Substitutions in a minibinder against a glyoxalase superfamily protein

The target is a Glyoxalase/Bleomycin resistance protein/Dioxygenase superfamily protein from Actinomycetes.

Target sequence: MSYADGPITQIAWVTDDIEKAERFFVTHFGVRKWTRIPDVVFGPRTCTYRGRPADFTAHIALSYLDDIQLELIQPIRGESIYAEFLARRGPGLHHVCFEPDDFDGAVAAAERDGLTVVQRGDMAADMRFAYVDGASEGVPFIELAEIGPAMRAFFDQVRRSAT

Starting binder sequence: MTEFERRKKNIIAFHMPLAQAFEEATGLEGYAADVRAYFDENYGDSDDPEELNLGMRDAVVEVAKEHGAEHKFEKN

Modelled complex:
Amino acid sequence: MSYADGPITQIAWVTDDIEKAERFFVTHFGVRKWTRIPDVVFGPRTCTYRGRPADFTAHIALSYLDDIQLELIQPIRGESIYAEFLARRGPGLHHVCFEPDDFDGAVAAAERDGLTVVQRGDMAADMRFAYVDGASEGVPFIELAEIGPAMRAFFDQVRRSAT
Amino acid sequence: MTEFERRKKNIIAFHMPLAQAFEEATGLEGYAADVRAYFDENYGDSDDPEELNLGMRDAVVEVAKEHGAEHKFEKN
């Protein structure tokens, strides 16, 4: 059973300078506009980091090229897989995202197959996410996401503003 | 502006566009304004960024109930 069914919906980078990263994509890769979401909170009541309650913040920027969402993440405070990545490898490609029809089933299947969910949480009113570590196989992290109606409406607006 | 005030402003700025987008997609007239009012009334005095973030989540769902749209946020 595939726990990453459907297309890749997002490609994401971690950066130590989100403004510089935004400019790079605008200058060189046809990205028209970024939607910046500064200081996003990932708190202990809704998120976990490596099996422990999370407490971190990051700046996030979103844009689109066609149907693929682009995401930039700048860790600001606290421990996270983004902060680990930045410390170990510097800025770079961090993950790709899938939106499985059955989020809970996909996460359970990944864990049953021996993969580790290294960071997960609920975000806003209607989004859930989980990161699966693919490093032992030489792949980026895989994000599984469940996007509800308010977050979907917002993403549609981000896409329209970027095109 | 203090660090806390900046954090609060950014939390509101993250969630309010979601509420506005939801209103436009659903046609629930006045929804986004009601979300902001609910948040200000119930969470406006909080000094805890996590509580403010959760308060915006709460406002999105509770105001949807007031507009008869709770089912759009339910998981089965």
């Amino acid at each position: 059973m595939s726990y990453a069914d459907g297309p890749i919906t997002q490609i994401a980078w971690v950066t130590d300078d989100i403004e510089k990263a935004e400019r790079f994509f605008v200058t060189h890769f046809g990205v028209r506009k970024w939607t910046r979401i500064p200081d996003v909170v990932f708190g202990p009541r809704t998120c976990t980091y490596r099996g422990r309650p999370a407490d971190f913040t990051a700046h996030i920027a979103l844009s689109y090229l066609d149907d693929i969402q682009l995401e930039l993440i700048q860790p600001i405070r606290g421990e996270s897989i983004y902060a680990e990545f930045l410390a170990r490898r510097g800025p770079g490609l961090h993950h790709v995202c899938f939106e499985p029809d059955d989020f809970d089933g996909a996460v359970a299947a990944a864990e049953r197959d021996g993969l580790t969910v290294v960071q997960r949480g609920d975000m806003a009113a209607d989004m859930r996410f989980a990161y699966v570590d693919g490093a032992s196989e030489g792949v980026p992290f895989i994000e599984l996401a469940e996007i509800g109606p308010a977050m979907r409406a917002f993403f549609d607006q981000v896409r329209r503003s970027a095109t | 502006m203090t660090e806390f005030e900046r954090r609060k402003k950014n939390i509101i700025a993250f969630h309010m566009p979601l509420a506005q987008a939801f209103e436009e997609a659903t046609g629930l007239e006045g929804y986004a304004a009601d979300v902001r009012a609910y948040f200000d009334e119930n969470y406006g005095d909080s000094d805890d960024p996590e509580e403010l973030n959760l308060g915006m989540r709460d406002a999105v769902v509770e105001v949807a109930k007031e507009h008869g749209a709770e089912h759009k946020f339910e998981k089965n």

All structures and binding changes described here are computed predictions, and none is confirmed by measurement.

1. With the starting binder as the baseline, the first substitution is F to K at position 73, in helix 4. The phenylalanine rests against target D126, P149 and A150. The predicted effect on affinity is strongly detrimental, so the baseline stands. The lysine finds no lasting partner, and binder K75 loses its salt bridge to target E146. A charged side chain is probably a poor cover for the nonpolar proline and alanine.

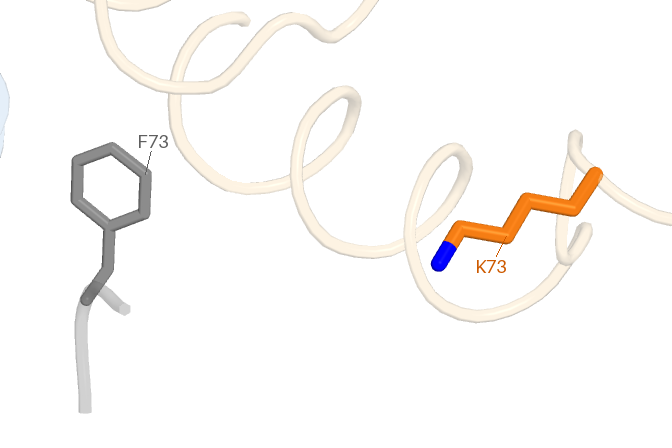
F to K at position 73, with the old binder overlaid on the new pose: old side chain gray, new one orange, and no target residue (otherwise blue) near enough to draw. Dashes in these pictures mark polar contacts in a single prediction; the text goes by what most predictions agree on, which may be fewer bonds.

2. The next substitution is F to L at position 73, replacing the same ring beside target D126, P149 and A150. This variant is expected to surpass the baseline in binding by a wide margin, and L73 is carried forward. The leucine only grazes those residues, while binder L18 shifts from target F154 to A150. The salt bridge from binder K75 disappears here too, so its loss alone cannot explain trial 1. Position 73 seems to suit a side chain that stays nonpolar but takes less room than phenylalanine.

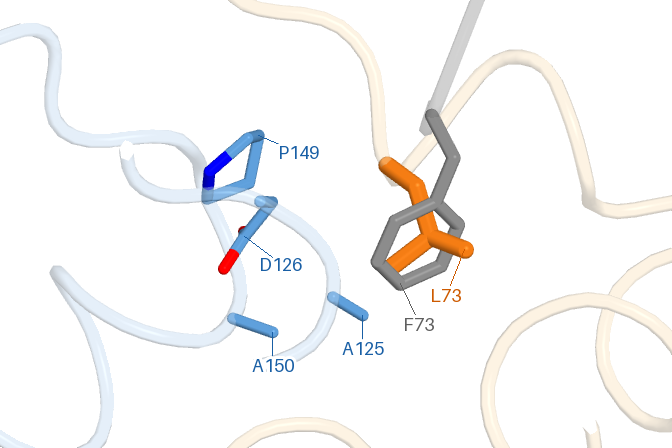
F to L at position 73, with target A125, D126, P149 and A150.

3. In helix 1, F to L at position 22 replaces a ring lying against target P149 and A150. The binder is predicted to hold the target less firmly, and F22 stays. Leucine reaches the same residues, but the salt bridge from binder E3 to target R77 and the hydrogen bond from binder N10 to target D39 are lost. The broader ring may cover this surface better, so an exchange that helps at one position need not help at another.

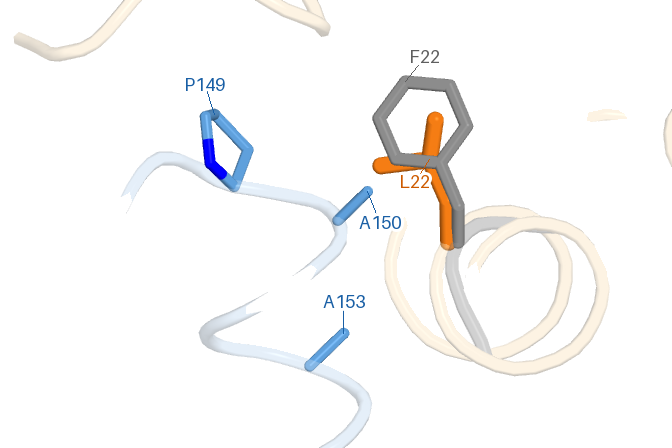
F to L at position 22, with target P149, A150 and A153.

4. K to F at position 75 alters the binder's terminal loop, where the lysine brushes target P100, D101, E146, I147 and P149. Much weaker binding is computed, and the baseline keeps K75. The phenylalanine settles against target D126, E146, I147 and G148. Closer contact probably fails to compensate for placing a nonpolar ring beside acidic groups that favor a positive charge.

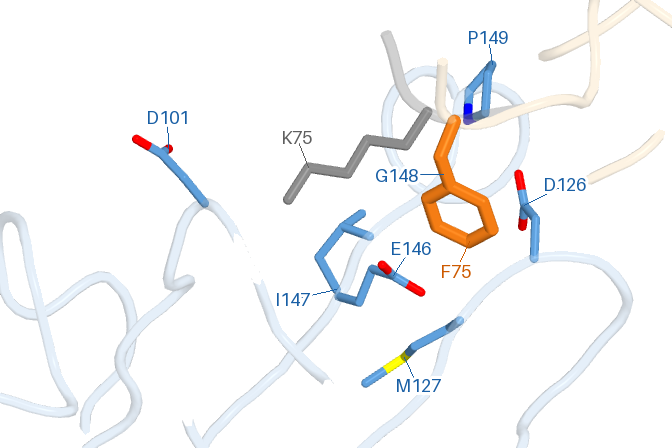
K to F at position 75, with target residues including D126, E146, I147 and G148.

5. In helix 3, E to L at position 50 replaces a glutamate that lies along target G43, P44 and R45 and hydrogen-bonds to the R45 backbone. Essentially no effect on affinity is expected, and the baseline is unchanged. The leucine touches only target P44. The lost hydrogen bond may be worth little overall, since polar groups must give up water to pair with each other.

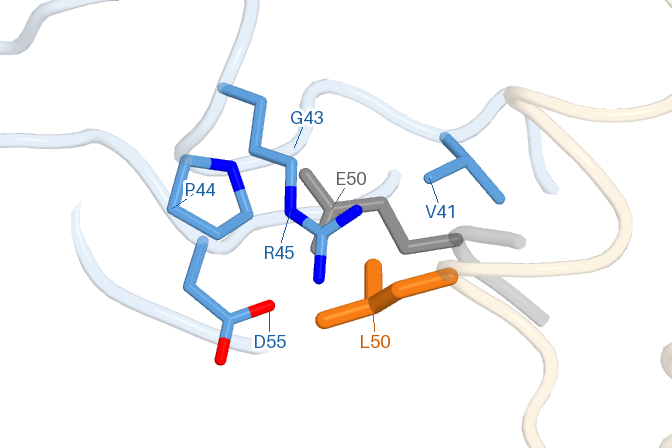
E to L at position 50, with target residues including G43, P44 and R45.

6. R to A at position 6 removes a helix 1 arginine that forms a salt bridge with target D39 and sits near the like-charged target R77. The variant is expected to fall far short of the baseline in binding, so R6 remains. Alanine makes no persistent contact, and the polar links from binder E3 and N10 also break. Those links vanish in trial 5 without evident cost, which points to the arginine's own salt bridge as the important loss.

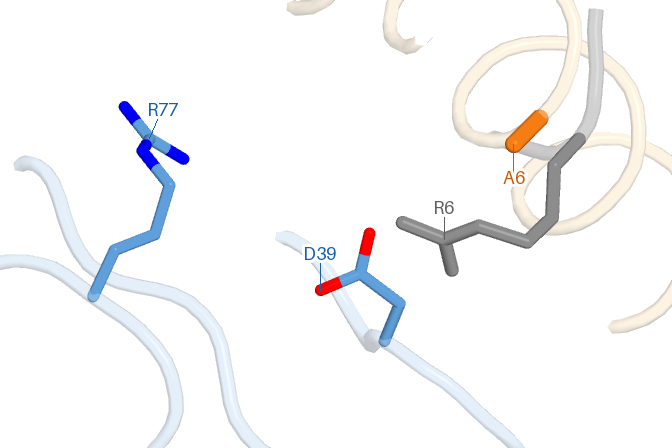
R to A at position 6, with target D39 and R77.

7. F to D at position 22 revisits the helix 1 ring that covers target P149 and A150. The modelled binder holds the target far less firmly, and F22 is retained. Aspartate keeps contact with A150 but no longer reaches P149. Together with trial 3, this suggests that shrinking the side chain is costly, and that bringing a charge onto this nonpolar patch costs more still.

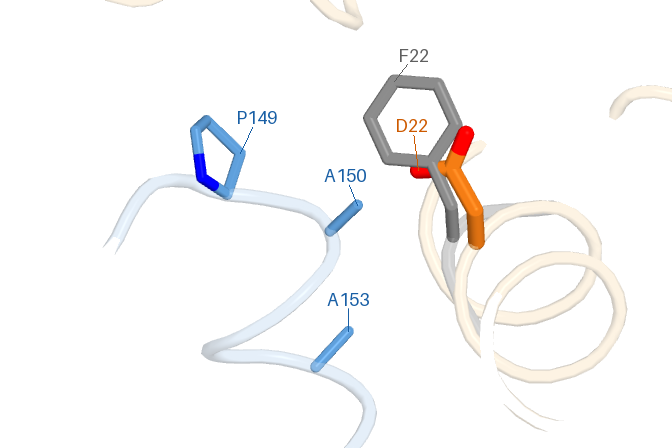
F to D at position 22, with target P149, A150 and A153.

8. E to G at position 74 removes a loop side chain that has only a glancing contact with target P149. The computation gives weaker binding, so E74 stays. Glycine remains at the fringe of P149, while far along the chain binder R6 and N10 lose their polar bonds to target D39. The local contacts offer no explanation, though glycine may make the loop more flexible and harder to hold in place.

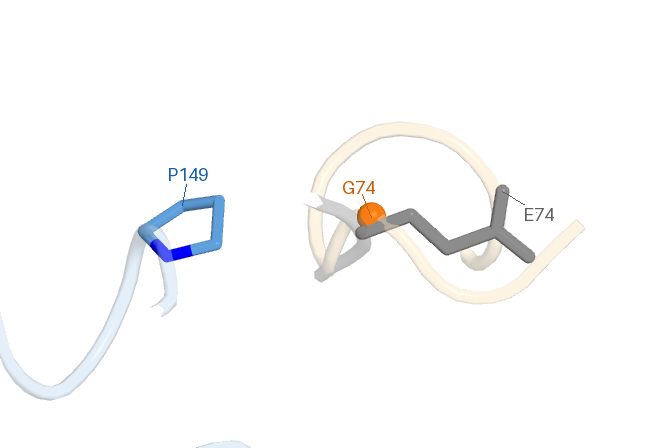
E to G at position 74, with target P149.

9. In helix 4, K to N at position 72 changes another residue that just skims target P149. The predicted effect on affinity is severely detrimental, and the substitution is dropped. Asparagine is similarly peripheral. Elsewhere, target D39 gains a salt bridge from binder R7 and loses its hydrogen bond from binder N10. These shifts do not account for so large a penalty; asparagine's low helix propensity or the missing positive charge might contribute.

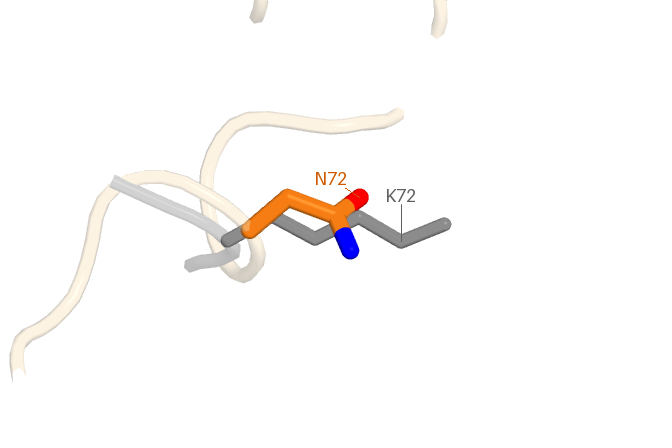
K to N at position 72, with no target residue near enough to draw.

10. H to F at position 15 exchanges one ring for another in helix 1, where the histidine meets target A124. The variant is expected to roughly equal the baseline in binding and is not adopted. Phenylalanine also meets A124, while binder F14 trades target M123 for F154. The site appears to accept either ring, with little need for histidine's polar nitrogens.

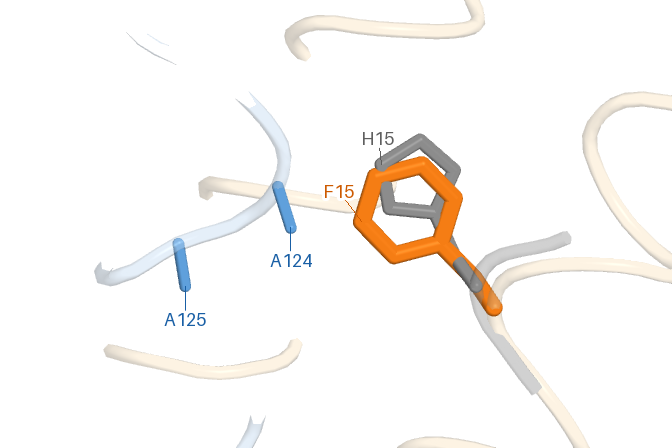
H to F at position 15, with target A124 and A125.

11. L to F at position 18 enlarges a helix 1 residue seated against target A150 and M151. The binder is predicted to grip the target less firmly, so L18 is kept. The ring contacts target A124, M151 and F154, but binder F14 loses target A124 and binder N53 loses target V41. The added bulk probably makes its contacts at the expense of other parts of the interface.

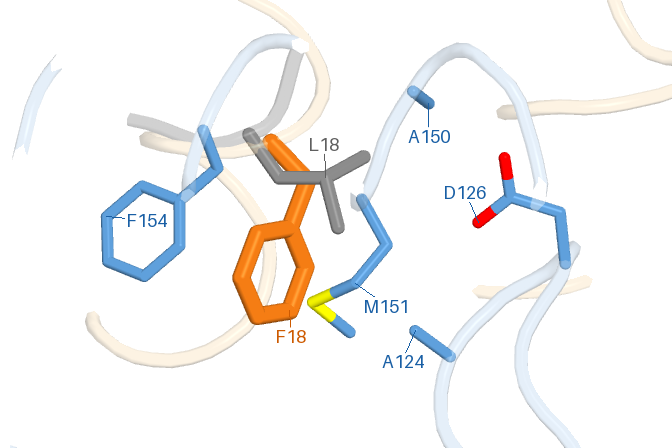
L to F at position 18, with target residues including A124, A150, M151 and F154.

12. A to D at position 33 falls in helix 2, where the alanine has no sustained contact with the target. Computed binding is essentially unaltered, and the baseline keeps A33. The aspartate does not engage the target either, and no other contacts change. This position probably faces solvent, where a charge is easily accommodated.

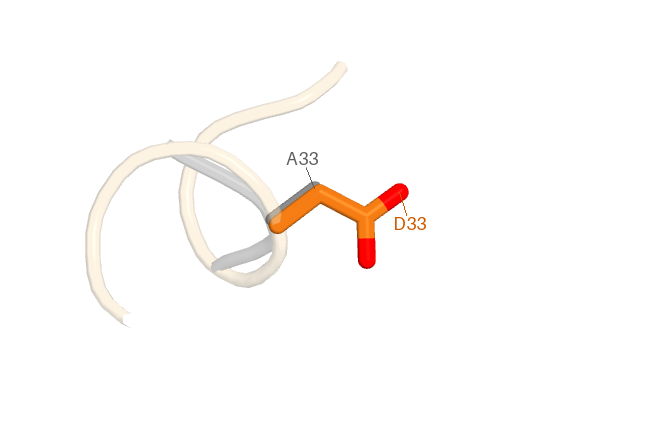
A to D at position 33, with no target residue within drawing range.

13. L to Y at position 54 replaces a helix 3 leucine that leans on target R45. The modelled effect on affinity is detrimental, and L54 stays. Tyrosine lies against the same arginine without finding a new partner, and binder F14 loses touch with target A124. The larger, stiffer side chain may disturb how the binder sits, although the contacts give no firm reason.

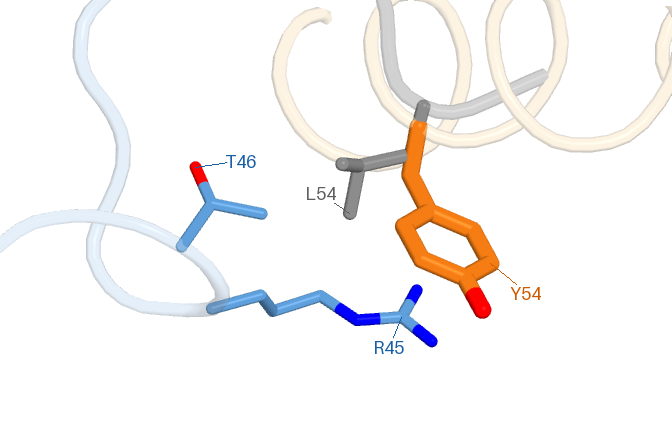
L to Y at position 54, with target R45 and T46.

14. A to M at position 21 lengthens a helix 1 side chain that contacts target A153, F154 and Q157. The variant is expected to trail the baseline in binding by a large margin, so A21 remains. Its placement on the target is too uncertain for new contacts to be described. One plausible reading is that the binder and target helices approach so closely here that methionine has no room.

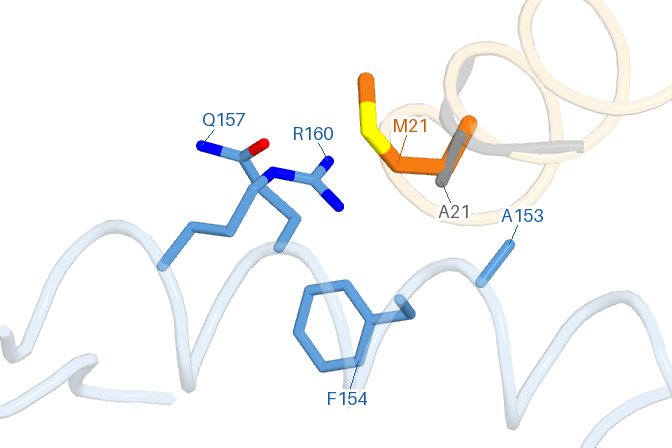
A to M at position 21, with target A153, F154, Q157 and R160.

15. K to Y at position 75 returns to the loop lysine in light contact with target P100, D101, E146, I147 and P149. With tyrosine, the binder is predicted to hold the target less firmly, and the baseline stands. The ring lies along target E146, I147 and G148. The penalty is smaller than with phenylalanine, perhaps because the hydroxyl better suits polar surroundings, but neither ring supplies a positive charge for this acidic region.

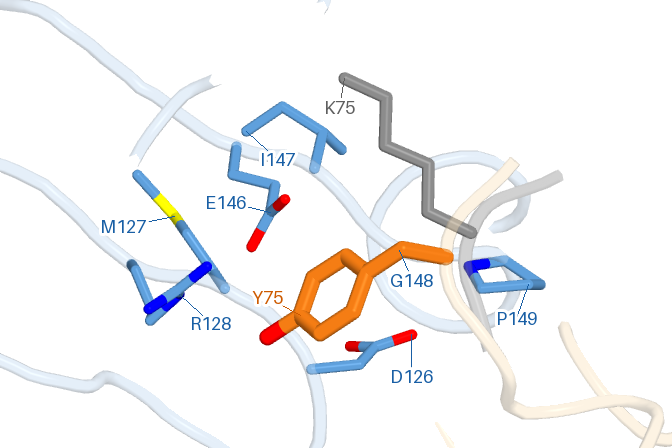
K to Y at position 75, with target residues including E146, I147 and G148.

16. R to V at position 7 replaces a helix 1 arginine that lies against another arginine, target R77. Tighter binding is computed, and V7 joins L73 in the new baseline. Valine rests against target D39, and binder F14 gains target F154. Target A124 loses its contacts with binder F14 and H15, along with its backbone hydrogen bond to binder R57. Relief of the repulsion between the positive charges probably outweighs those losses.

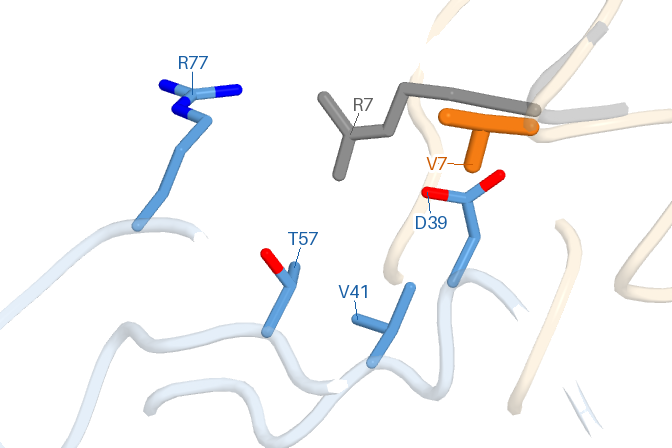
R to V at position 7, with target D39, V41, T57 and R77.

17. E to Y at position 24 replaces a helix 1 glutamate that hydrogen-bonds to target Q157. The expected effect on affinity is strongly detrimental, so E24 is retained. Tyrosine makes only faint contact with target Q157 and R160, and binder F14 loses target F154. The ring apparently cannot reproduce the carboxylate's hydrogen bond, and it adds little packing in return.

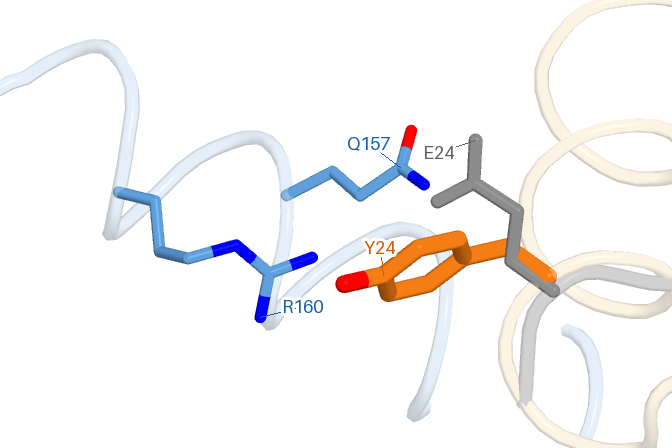
E to Y at position 24, with target Q157 and R160.

The best design overall is the variant from trial 16, which combines F to L at position 73 with R to V at position 7. It is predicted to bind far better than the starting binder, and its interface is modelled with confidence.

Final sequence: MTEFERVKKNIIAFHMPLAQAFEEATGLEGYAADVRAYFDENYGDSDDPEELNLGMRDAVVEVAKEHGAEHKLEKN

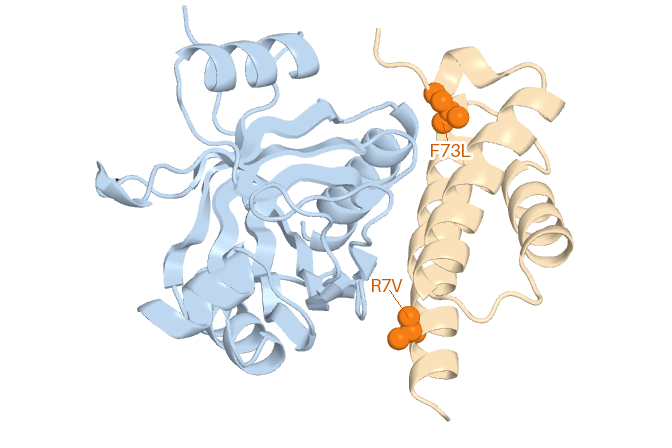
The whole final complex, with the target pale blue, the binder pale orange and the substituted side chains V7 and L73 as orange spheres.

The predictions favor a binder whose helix 1 presents a closely fitted nonpolar face. Binder F14, P17, L18, A21 and F22 cover a surface that includes target I37, M123, P149, A150, M151, A153 and F154. Size matters along this face: the preferred residues are a small alanine at 21, a medium leucine at 18 and an aromatic ring at 22. Polar anchors flank it, with binder R6 paired to target D39 and binder E24 to target Q157, while position 7 does better with a small, uncharged valine near target R77.

Helix 3 adds contacts from binder E50 and L54 to target R45, and from binder R57 to target D122. Leucine is preferred to tyrosine at 54, whereas position 50 tolerates leucine. Near the binder's C terminus, the predictions favor leucine at 73 with the charged K72, E74 and K75 left in place, even though these residues touch the target only lightly. They argue against charges at 22 or 73 facing the target's P149 and A150 patch, a positive charge at 7, aromatic rings at 75, extra bulk at 18 or 21, and removal of the polar anchors at 6 and 24.